The surface this binder covers is an exposed β-strand and the helix and loops beside it, on a host attachment protein from Gammaproteobacteria. The binder is a 68-residue miniprotein that lays its third strand along the target's strand and rests its first helix nearby. All structures and outcomes here are computed by a model, and none has been measured.

The target sequence is: MSAAWVVVADTSRARIFSAEKPASSLVEIQTLAHPEARLHEGDLVSDTAGRDRSSGMRAHNVGHTNDAKQEEASRFASHVCETIECGRVNRHFKKLYVIAAPSFLGMLRKQQTSSVQRVIAGEVSKNLSSHNLNDIRKSLPEYL

The starting binder is: DDLYEYALREAIRAAMRASGLDEETVRRTIRIDIQLLPEPDGEYVYIVDLTFLETGDEMRFRYRFYAN

The two are predicted to dock like this:
């Protein structure tokens, strides 16, 4: 059982770190990728497959693009929360720290179980998902 | 209250670490809000909210203690 897990997330991925002891450096143990982000890069075939397939459908979807992105982000937040709950149930960590930009942190908070909330020791409302391990560790207390 | 002072001191240290600012500057430029809430089984939690006034960035820390 590690002293802490640290989850650094945005809408595209979540990086999970463990700290063995309260003063330990972080070790990256898992990365979750948003499946829809990968599918969108590989599934933009409507433009490649020709204009006959894309022209009418583009008109129907233009007004809901932001809603679709929020739904995808909410589904990814749910996946992140499920991974955290599994780690909690399996007793992998004592404390949890969550680092995410304000909007995604809010999505995570809405989907966290009360059991997960009880082990959250800290939250940082910054997007550090592309930052190195030292930057991430510095945003957290010296003793986790 | 010793536990309140512990939670406050630890939060200030975390803010200094995250910002690179000294304690005097942290105390002037960061809003600190502390709540004490009871929890099941005789536990108490100090919830410390930090707001960096220049950036709007926020941090929240929870310090849990058992009361007897």
């Amino acid at each position: 059982m590690s002293a802490a897990w640290v989850v650094v997330a945005d809408t595209s991925r979540a990086r999970i770190f463990s700290a063995e002891k309260p003063a330990s450096s972080l070790v990256e143990i898992q990365t979750l990728a948003h499946p829809e982000a990968r599918l969108h890069e590989g599934d933009l075939v409507s433009d490649t497959a020709g204009r006959d397939r894309s022209s009418g459908m583009r008109a129907h979807n233009v007004g809901h693009t932001n809603d679709a992105k929020q739904e995808e982000a909410s589904r990814f937040a749910s996946h992140v929360c499920e991974t955290i709950e599994c780690g909690r149930v399996n007793r992998h960590f004592k404390k949890l720290y969550v680092i995410a930009a304000p909007s995604f942190l809010g999505m995570l908070r809405k989907q966290q179980t009360s059991s997960v909330q009880r082990v959250i020791a800290g939250e940082v409302s910054k997007n550090l998902s592309s930052h190195n391990l030292n930057d991430i560790r510095k945003s957290l207390p010296e003793y986790l | 209250d010793d536990l309140y002072e512990y939670a406050l001191r630890e939060a200030i240290r975390a803010a200094m670490r995250a910002s690179g600012l000294d304690e005097e500057t942290v105390r002037r430029t960061i809003r600190i809000d502390i709540q004490l809430l009871p929890e099941p089984d005789g536990e108490y939690v100090y919830i410390v909210d930090l707001t960096f006034l220049e950036t709007g960035d926020e941090m929240r820390f929870r310090y849990r203690f058992y009361a007897n």

Binder residues E58, R60 and R62 form backbone hydrogen bonds with target residues S125, E123 and A121, while the binder's helix meets the target from R137 to E142. Changes are always in the binder. Each variant is built on, and compared with, the best design so far, called the template.

What happens with A18V/M59A? A18, in the helix, grazes target K138 and S139, and M59, in the third strand, rests against V124 and S139. The variant ranks far worse, and the model cannot place it reliably. Valine might crowd the helix contact, or alanine might leave a gap, but the pair does not tell us which.

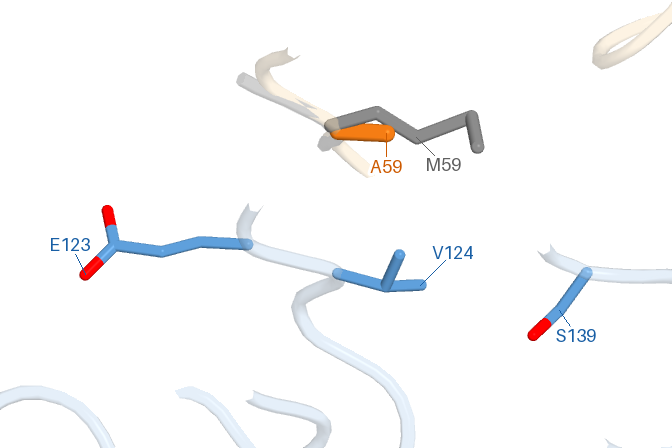
M59A beside target E123, V124 and S139, with the old side chain in gray, the new one in orange and target residues in blue. These views use one predicted model apiece and draw its polar contacts as dashes; the discussion ignores those that don't recur across predictions.

How does E58D/R64H fare? E58 pairs its backbone with target S125, while R64 lies against R118 and hydrogen-bonds to its backbone. Computed binding drops sharply, and no dependable pose emerges. Aspartate keeps the charge but suits strands less well, and histidine lacks arginine's reach, so either could be responsible.

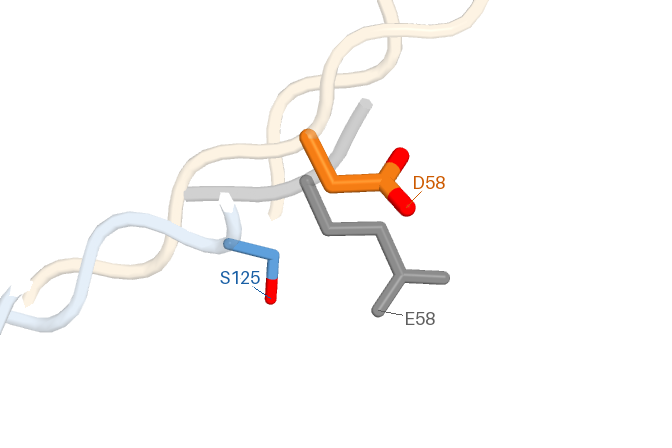
E58D with target S125.

What about M59A alone, which trims the side chain touching target V124 and S139? This variant is much less likely to bind, by the model. A59 still meets V124 and binder F61 now touches it too, but position 59 no longer reaches S139, and R64 stops packing against R118. In this template, methionine seems to supply useful packing.

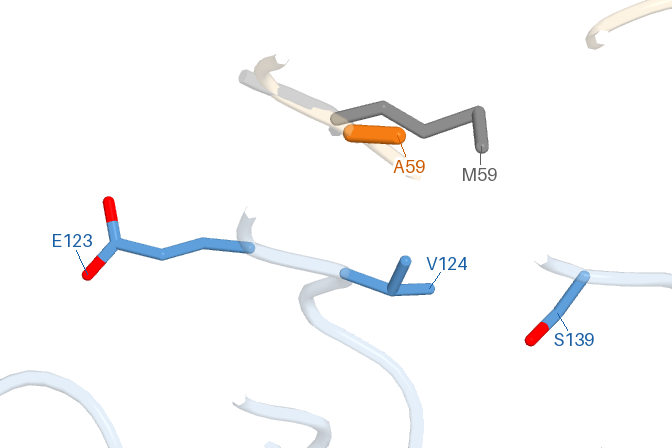
M59A near target E123, V124 and S139.

What does A14T do at a helix position that only brushes target P141? It ranks better and becomes the template. T14 nestles against target L140 and P141, although R64 loses its packing on R118. Threonine's branched side chain probably covers nonpolar surface that alanine can hardly reach.

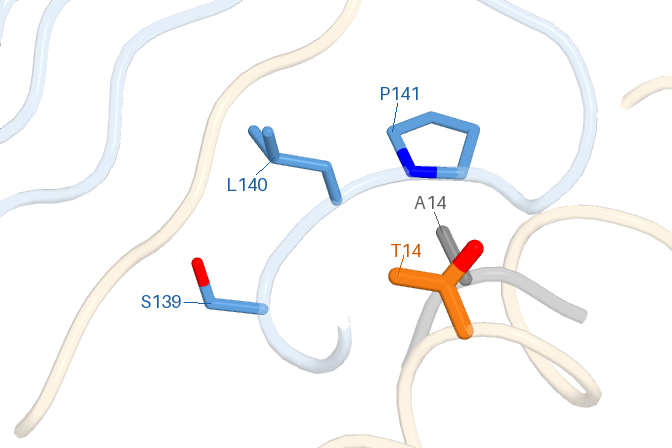
A14T with target S139, L140 and P141.

How about E58K/R60K, at residues whose backbones pair with target S125 and E123? The variant is predicted to bind far worse. Both lysines keep the backbone hydrogen bonds, so the contacts do not explain the loss. Keeping the strands paired is evidently not enough by itself.

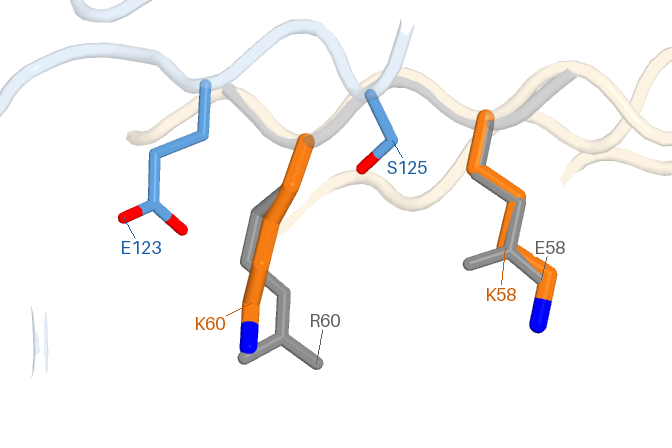
E58K and R60K opposite target S125 and E123.

What follows from F61Q/R64E? F61 sits against target Y97, G122 and P141, and R64 bonds to the backbone of R118. Computed binding falls steeply. Q61 merely skims A121, G122 and P141, E64 hardly reaches R118, and binder R62 loses its salt bridge to E123. Polar glutamine is probably a poor substitute for a ring on this nonpolar patch, and glutamate cannot donate arginine's hydrogen bond. Both may contribute.

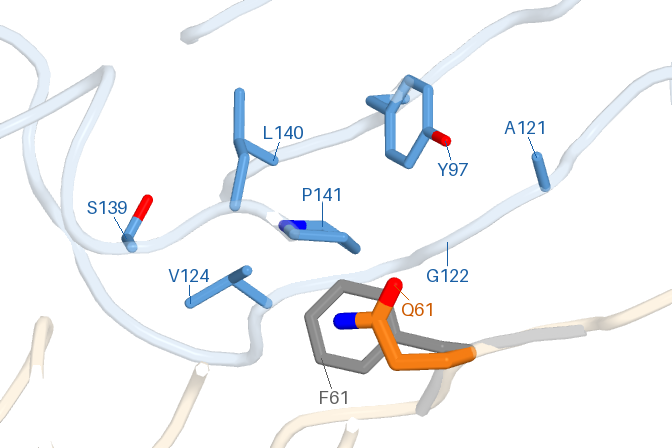
F61Q among target residues including Y97, G122, V124 and P141.

Where does E39L/M59A/R64P lead? E39, in the first strand, has no lasting contact with the target, M59 touches V124 and S139, and R64 bonds to R118. The variant ranks worse. L39 stays out of contact, A59 keeps V124, now shared with F61, and P64 lets go of R118. Binder T14 also loses P141, and R62 its salt bridge. Proline, which lacks a backbone NH and fits strands poorly, is a plausible cause, though not an isolated one.

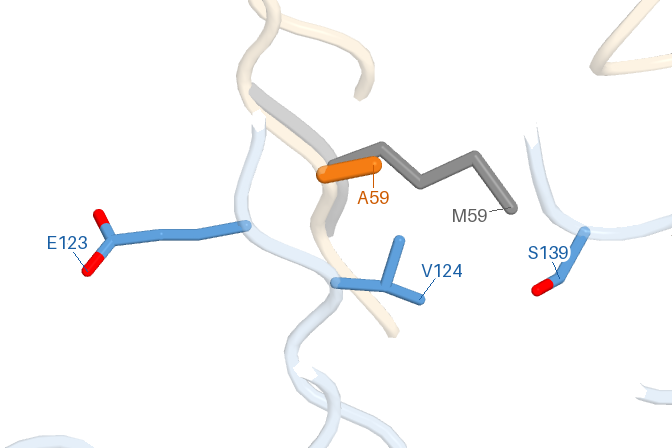
M59A alongside target E123, V124 and S139.

What is the effect of D57I/R62G? D57 lies against target K126 and forms a salt bridge with it. R62 packs and pairs with A121 and makes a salt bridge to E123. This variant is far less likely to bind, by the model, which finds no convincing placement for it. Isoleucine cannot complement the lysine's charge, and flexible glycine may loosen the pairing strand. Their effects cannot be separated here.

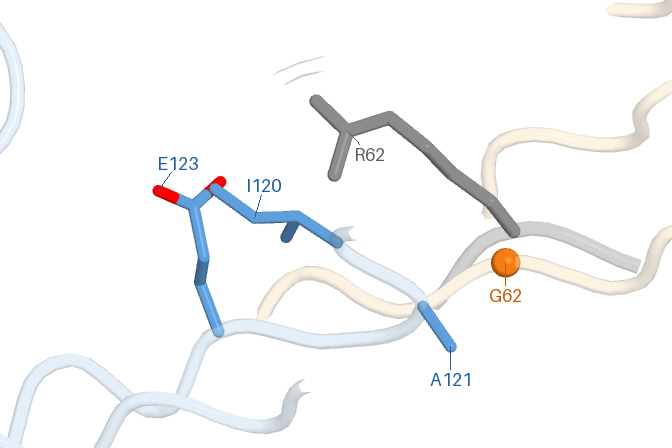
R62G laid onto the earlier design's pose, with target I120, A121 and E123.

How does the model judge R17T/E58Y/F61I? R17 reaches from the helix to hydrogen-bond with the backbone of target R137 and L140, and rests on E142. E58 pairs with S125, and F61 covers Y97, G122 and P141. The variant ranks far worse, with no trustworthy pose. Threonine is probably too short to replace arginine, and isoleucine lacks a broad, flat ring, but no single change can be blamed.

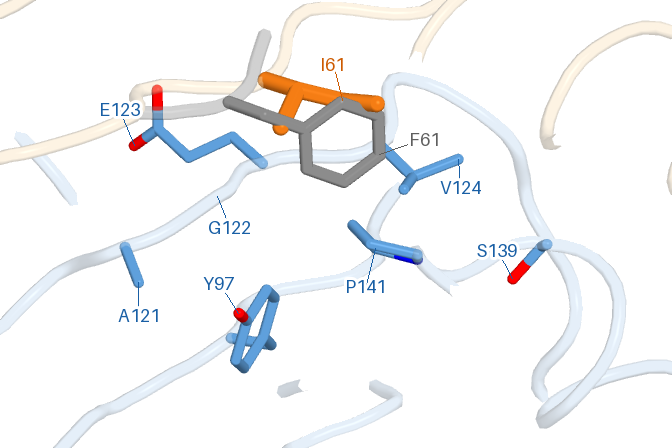
F61I with target residues including Y97, G122, V124 and P141.

What comes of I30V/Q35R/M59A? I30 and Q35, in the first strand, make no steady contact with the target, while M59 touches V124 and S139. Computed binding goes up, and all three changes join T14 in the template. V30 and R35 remain off the interface, A59 touches V124, and F61 gains contact with it too.

That same rearrangement appeared when M59A alone ranked far worse, so it cannot explain the gain. The accompanying changes, perhaps together with T14, may settle the binder in a way that accommodates alanine. A change's effect can depend on the sequence around it.

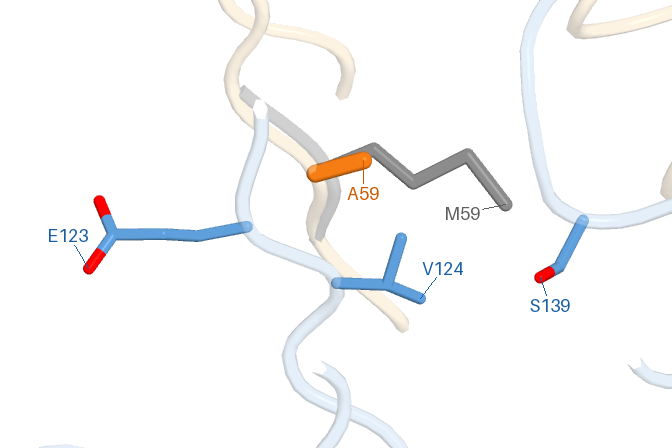
M59A next to target E123, V124 and S139.

What about A59S/R64M, where A59 touches target V124 and R64 bonds to the backbone of R118? The variant is predicted to bind worse. S59 still meets V124, but M64 makes no lasting contact. Methionine has length without a hydrogen-bond donor, and serine brings a polar group to a nonpolar neighbour. Either may account for the decline.

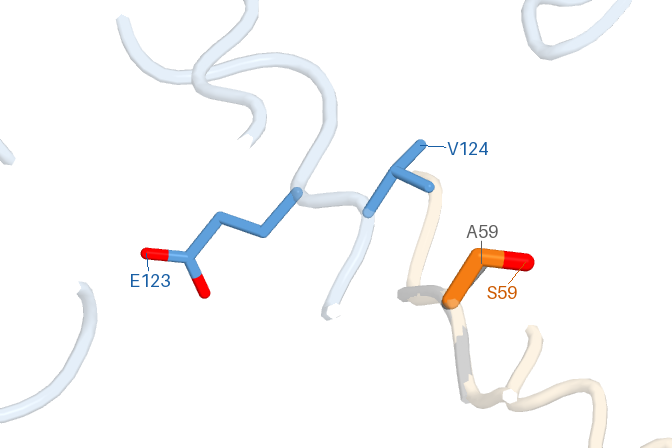
A59S with target E123 and V124.

What does L36P do, at a first-strand position with no steady target contact? It ranks worse. P36 is also out of contact, yet R64 loses its hydrogen bond to target R118. Proline may distort the binder's own sheet, with effects that carry through to the interface.

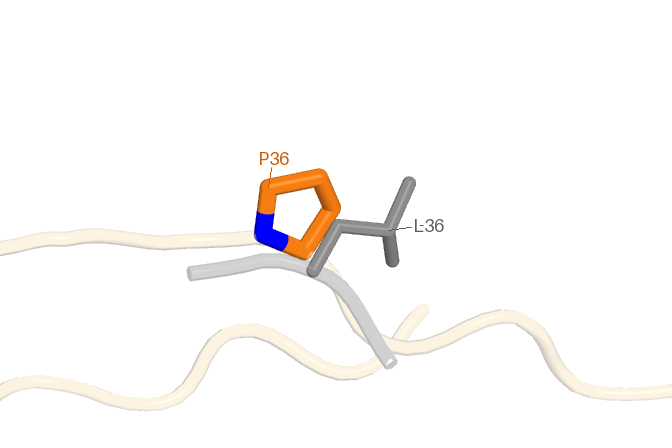
L36P, with no target residue close enough to be drawn.

How does T14Y/A18D/F61H turn out? T14 lies on target L140 and P141, A18 now has a backbone hydrogen bond with K138, and F61 touches Y97, G122, V124 and P141. Computed binding plunges, and the model settles on no reliable pose. A charge at the close-fitting position 18, or a more polar ring at 61, could be at fault. Tyrosine's own part is unknown.

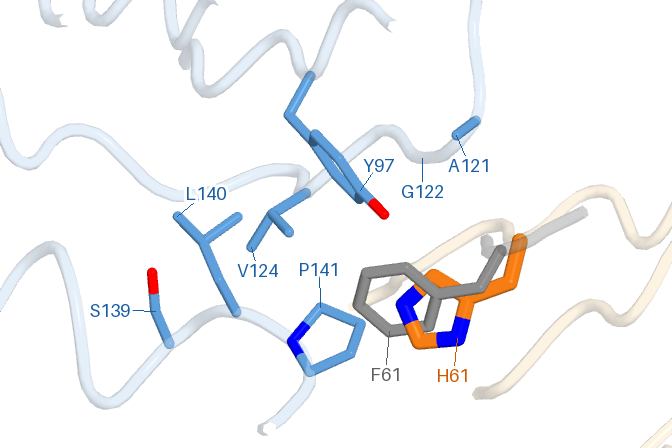
F61H among target residues including Y97, G122, V124 and P141.

What happens with R17E/E43L? R17 bonds to the backbone of target R137 and L140 and rests on E142, though it sits near the positive charge of R137. E43, in the second strand, has no regular target contact. The variant ranks far worse and cannot be placed with confidence. Glutamate might attract R137, but it cannot donate hydrogen bonds to backbone carbonyls and may repel E142. That is the likelier explanation, although E43L could also matter.

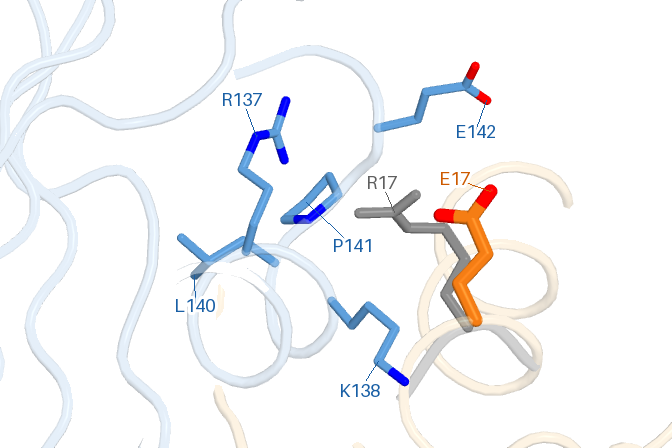
R17E laid onto the earlier design's pose, with target R137, K138, L140, P141 and E142.

What is the result of D2P/Y66R? D2 lies at the start of the helix and Y66 near the end of the third strand, neither in steady contact with the target. The variant is more likely to bind, by the model, and becomes the template. Neither new residue gains a lasting contact, so the interface does not explain the improvement. Proline often suits the first turn of a helix and might steady the fold, but the credit belongs to the pair.

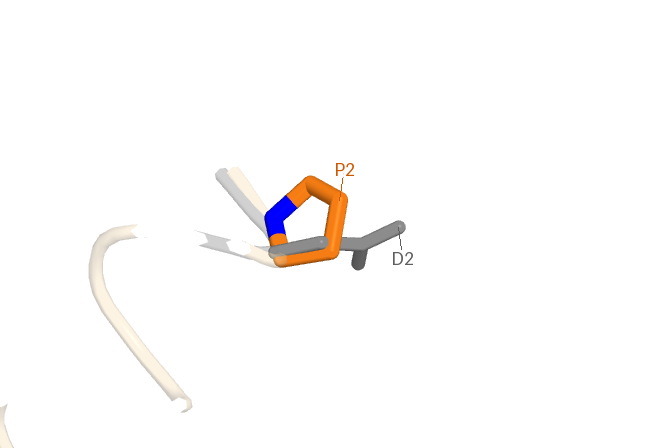
D2P, with no target residue near enough to be shown.

How about T14F, where threonine currently rests on target P141? The ranking is about the same, so T14 stays. F14 touches both L140 and P141, and R64 regains its packing on R118, but F61 loses V124 and R62 stops packing on A121. The gains and losses may cancel. This position seems to have room for a ring without needing one.

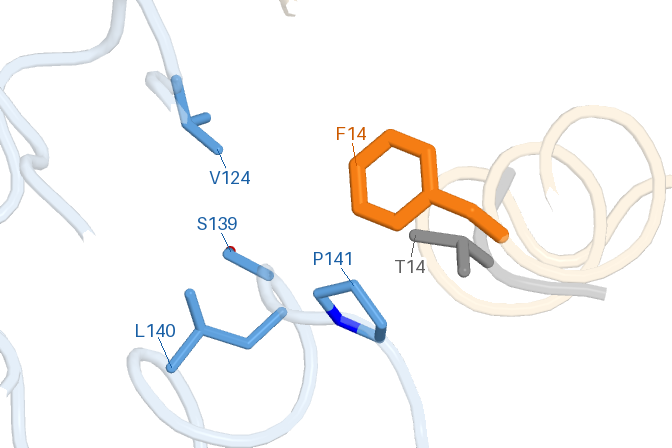
T14F with target V124, S139, L140 and P141.

What does R62L do to a residue that packs and pairs with target A121 and forms a salt bridge with E123? Computed binding is essentially unchanged, and the template keeps R62. Leucine preserves the backbone bond and the packing on A121 but gives up the salt bridge, while F61 picks up L140. The charge therefore appears dispensable, provided the side chain still supports the strand and covers A121.

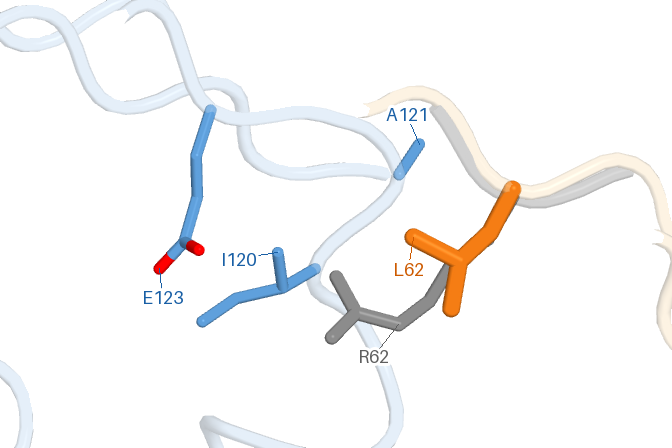
R62L beside target I120, A121 and E123.

How does R17N/D57E/R60Y compare? R17 holds the backbone of target R137 and L140 and rests on E142, D57 forms a salt bridge with K126, and R60 pairs with E123. The variant is predicted to bind far worse. E57 keeps the salt bridge, and Y60 keeps the pairing while adding packing on G122 and E123, but N17 only brushes K138.

Elsewhere, binder R13 gains a salt bridge to E142 and F61 reaches L140, while R62 loses its salt bridge and R64 its bond to R118. Asparagine's short reach is a likely contributor, consistent with the other variants that replace R17, though none tests that position alone.

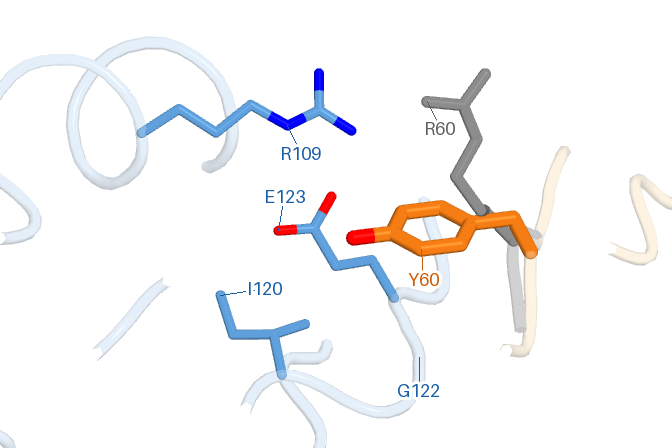
R60Y with target R109, I120, G122 and E123.

The best design overall carries D2P/A14T/I30V/Q35R/M59A/Y66R. It ranks far better than the starting binder, and the model is confident in its interface.

Its sequence is: DPLYEYALREAIRTAMRASGLDEETVRRTVRIDIRLLPEPDGEYVYIVDLTFLETGDEARFRYRFRAN

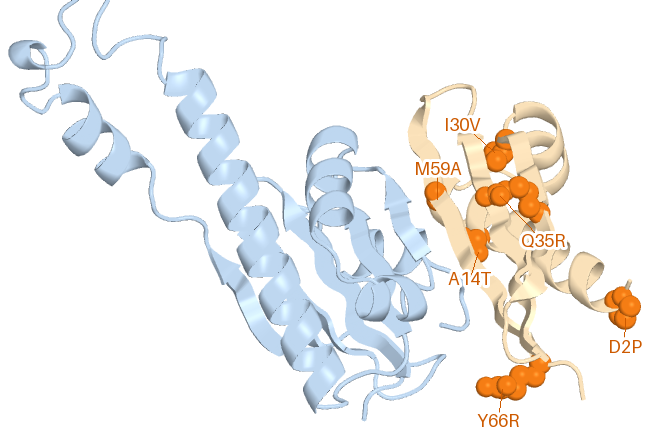
The whole final complex, with the target in pale blue, the binder in pale orange and side chains that differ from the start as orange spheres.

Against this target, the predictions favor a regular binder strand whose positions 58, 60 and 62 pair with target S125, E123 and A121. They favor phenylalanine at 61, over the patch formed by Y97, G122, V124 and P141, and an acidic residue at 57 facing K126. Long hydrogen-bond donors suit the flanks, with R17 reaching the backbone of R137 and L140, and R64 that of R118. The evidence for these side chains, and for keeping E58, R60 and a small residue at 18, comes from combined changes and is correspondingly less certain.

Single changes show that position 14 does better with threonine than alanine against P141, with phenylalanine about equal to threonine, and that 62 accepts leucine as well as arginine. Position 59 favors a nonpolar side chain against V124, with alanine succeeding only in the right surrounding sequence. The predictions argue against polar replacements at 61, short or acidic residues at 17, and proline or glycine within the strands. They also reward attention to the rest of the binder, since changes that never touch the target can move computed binding in either direction.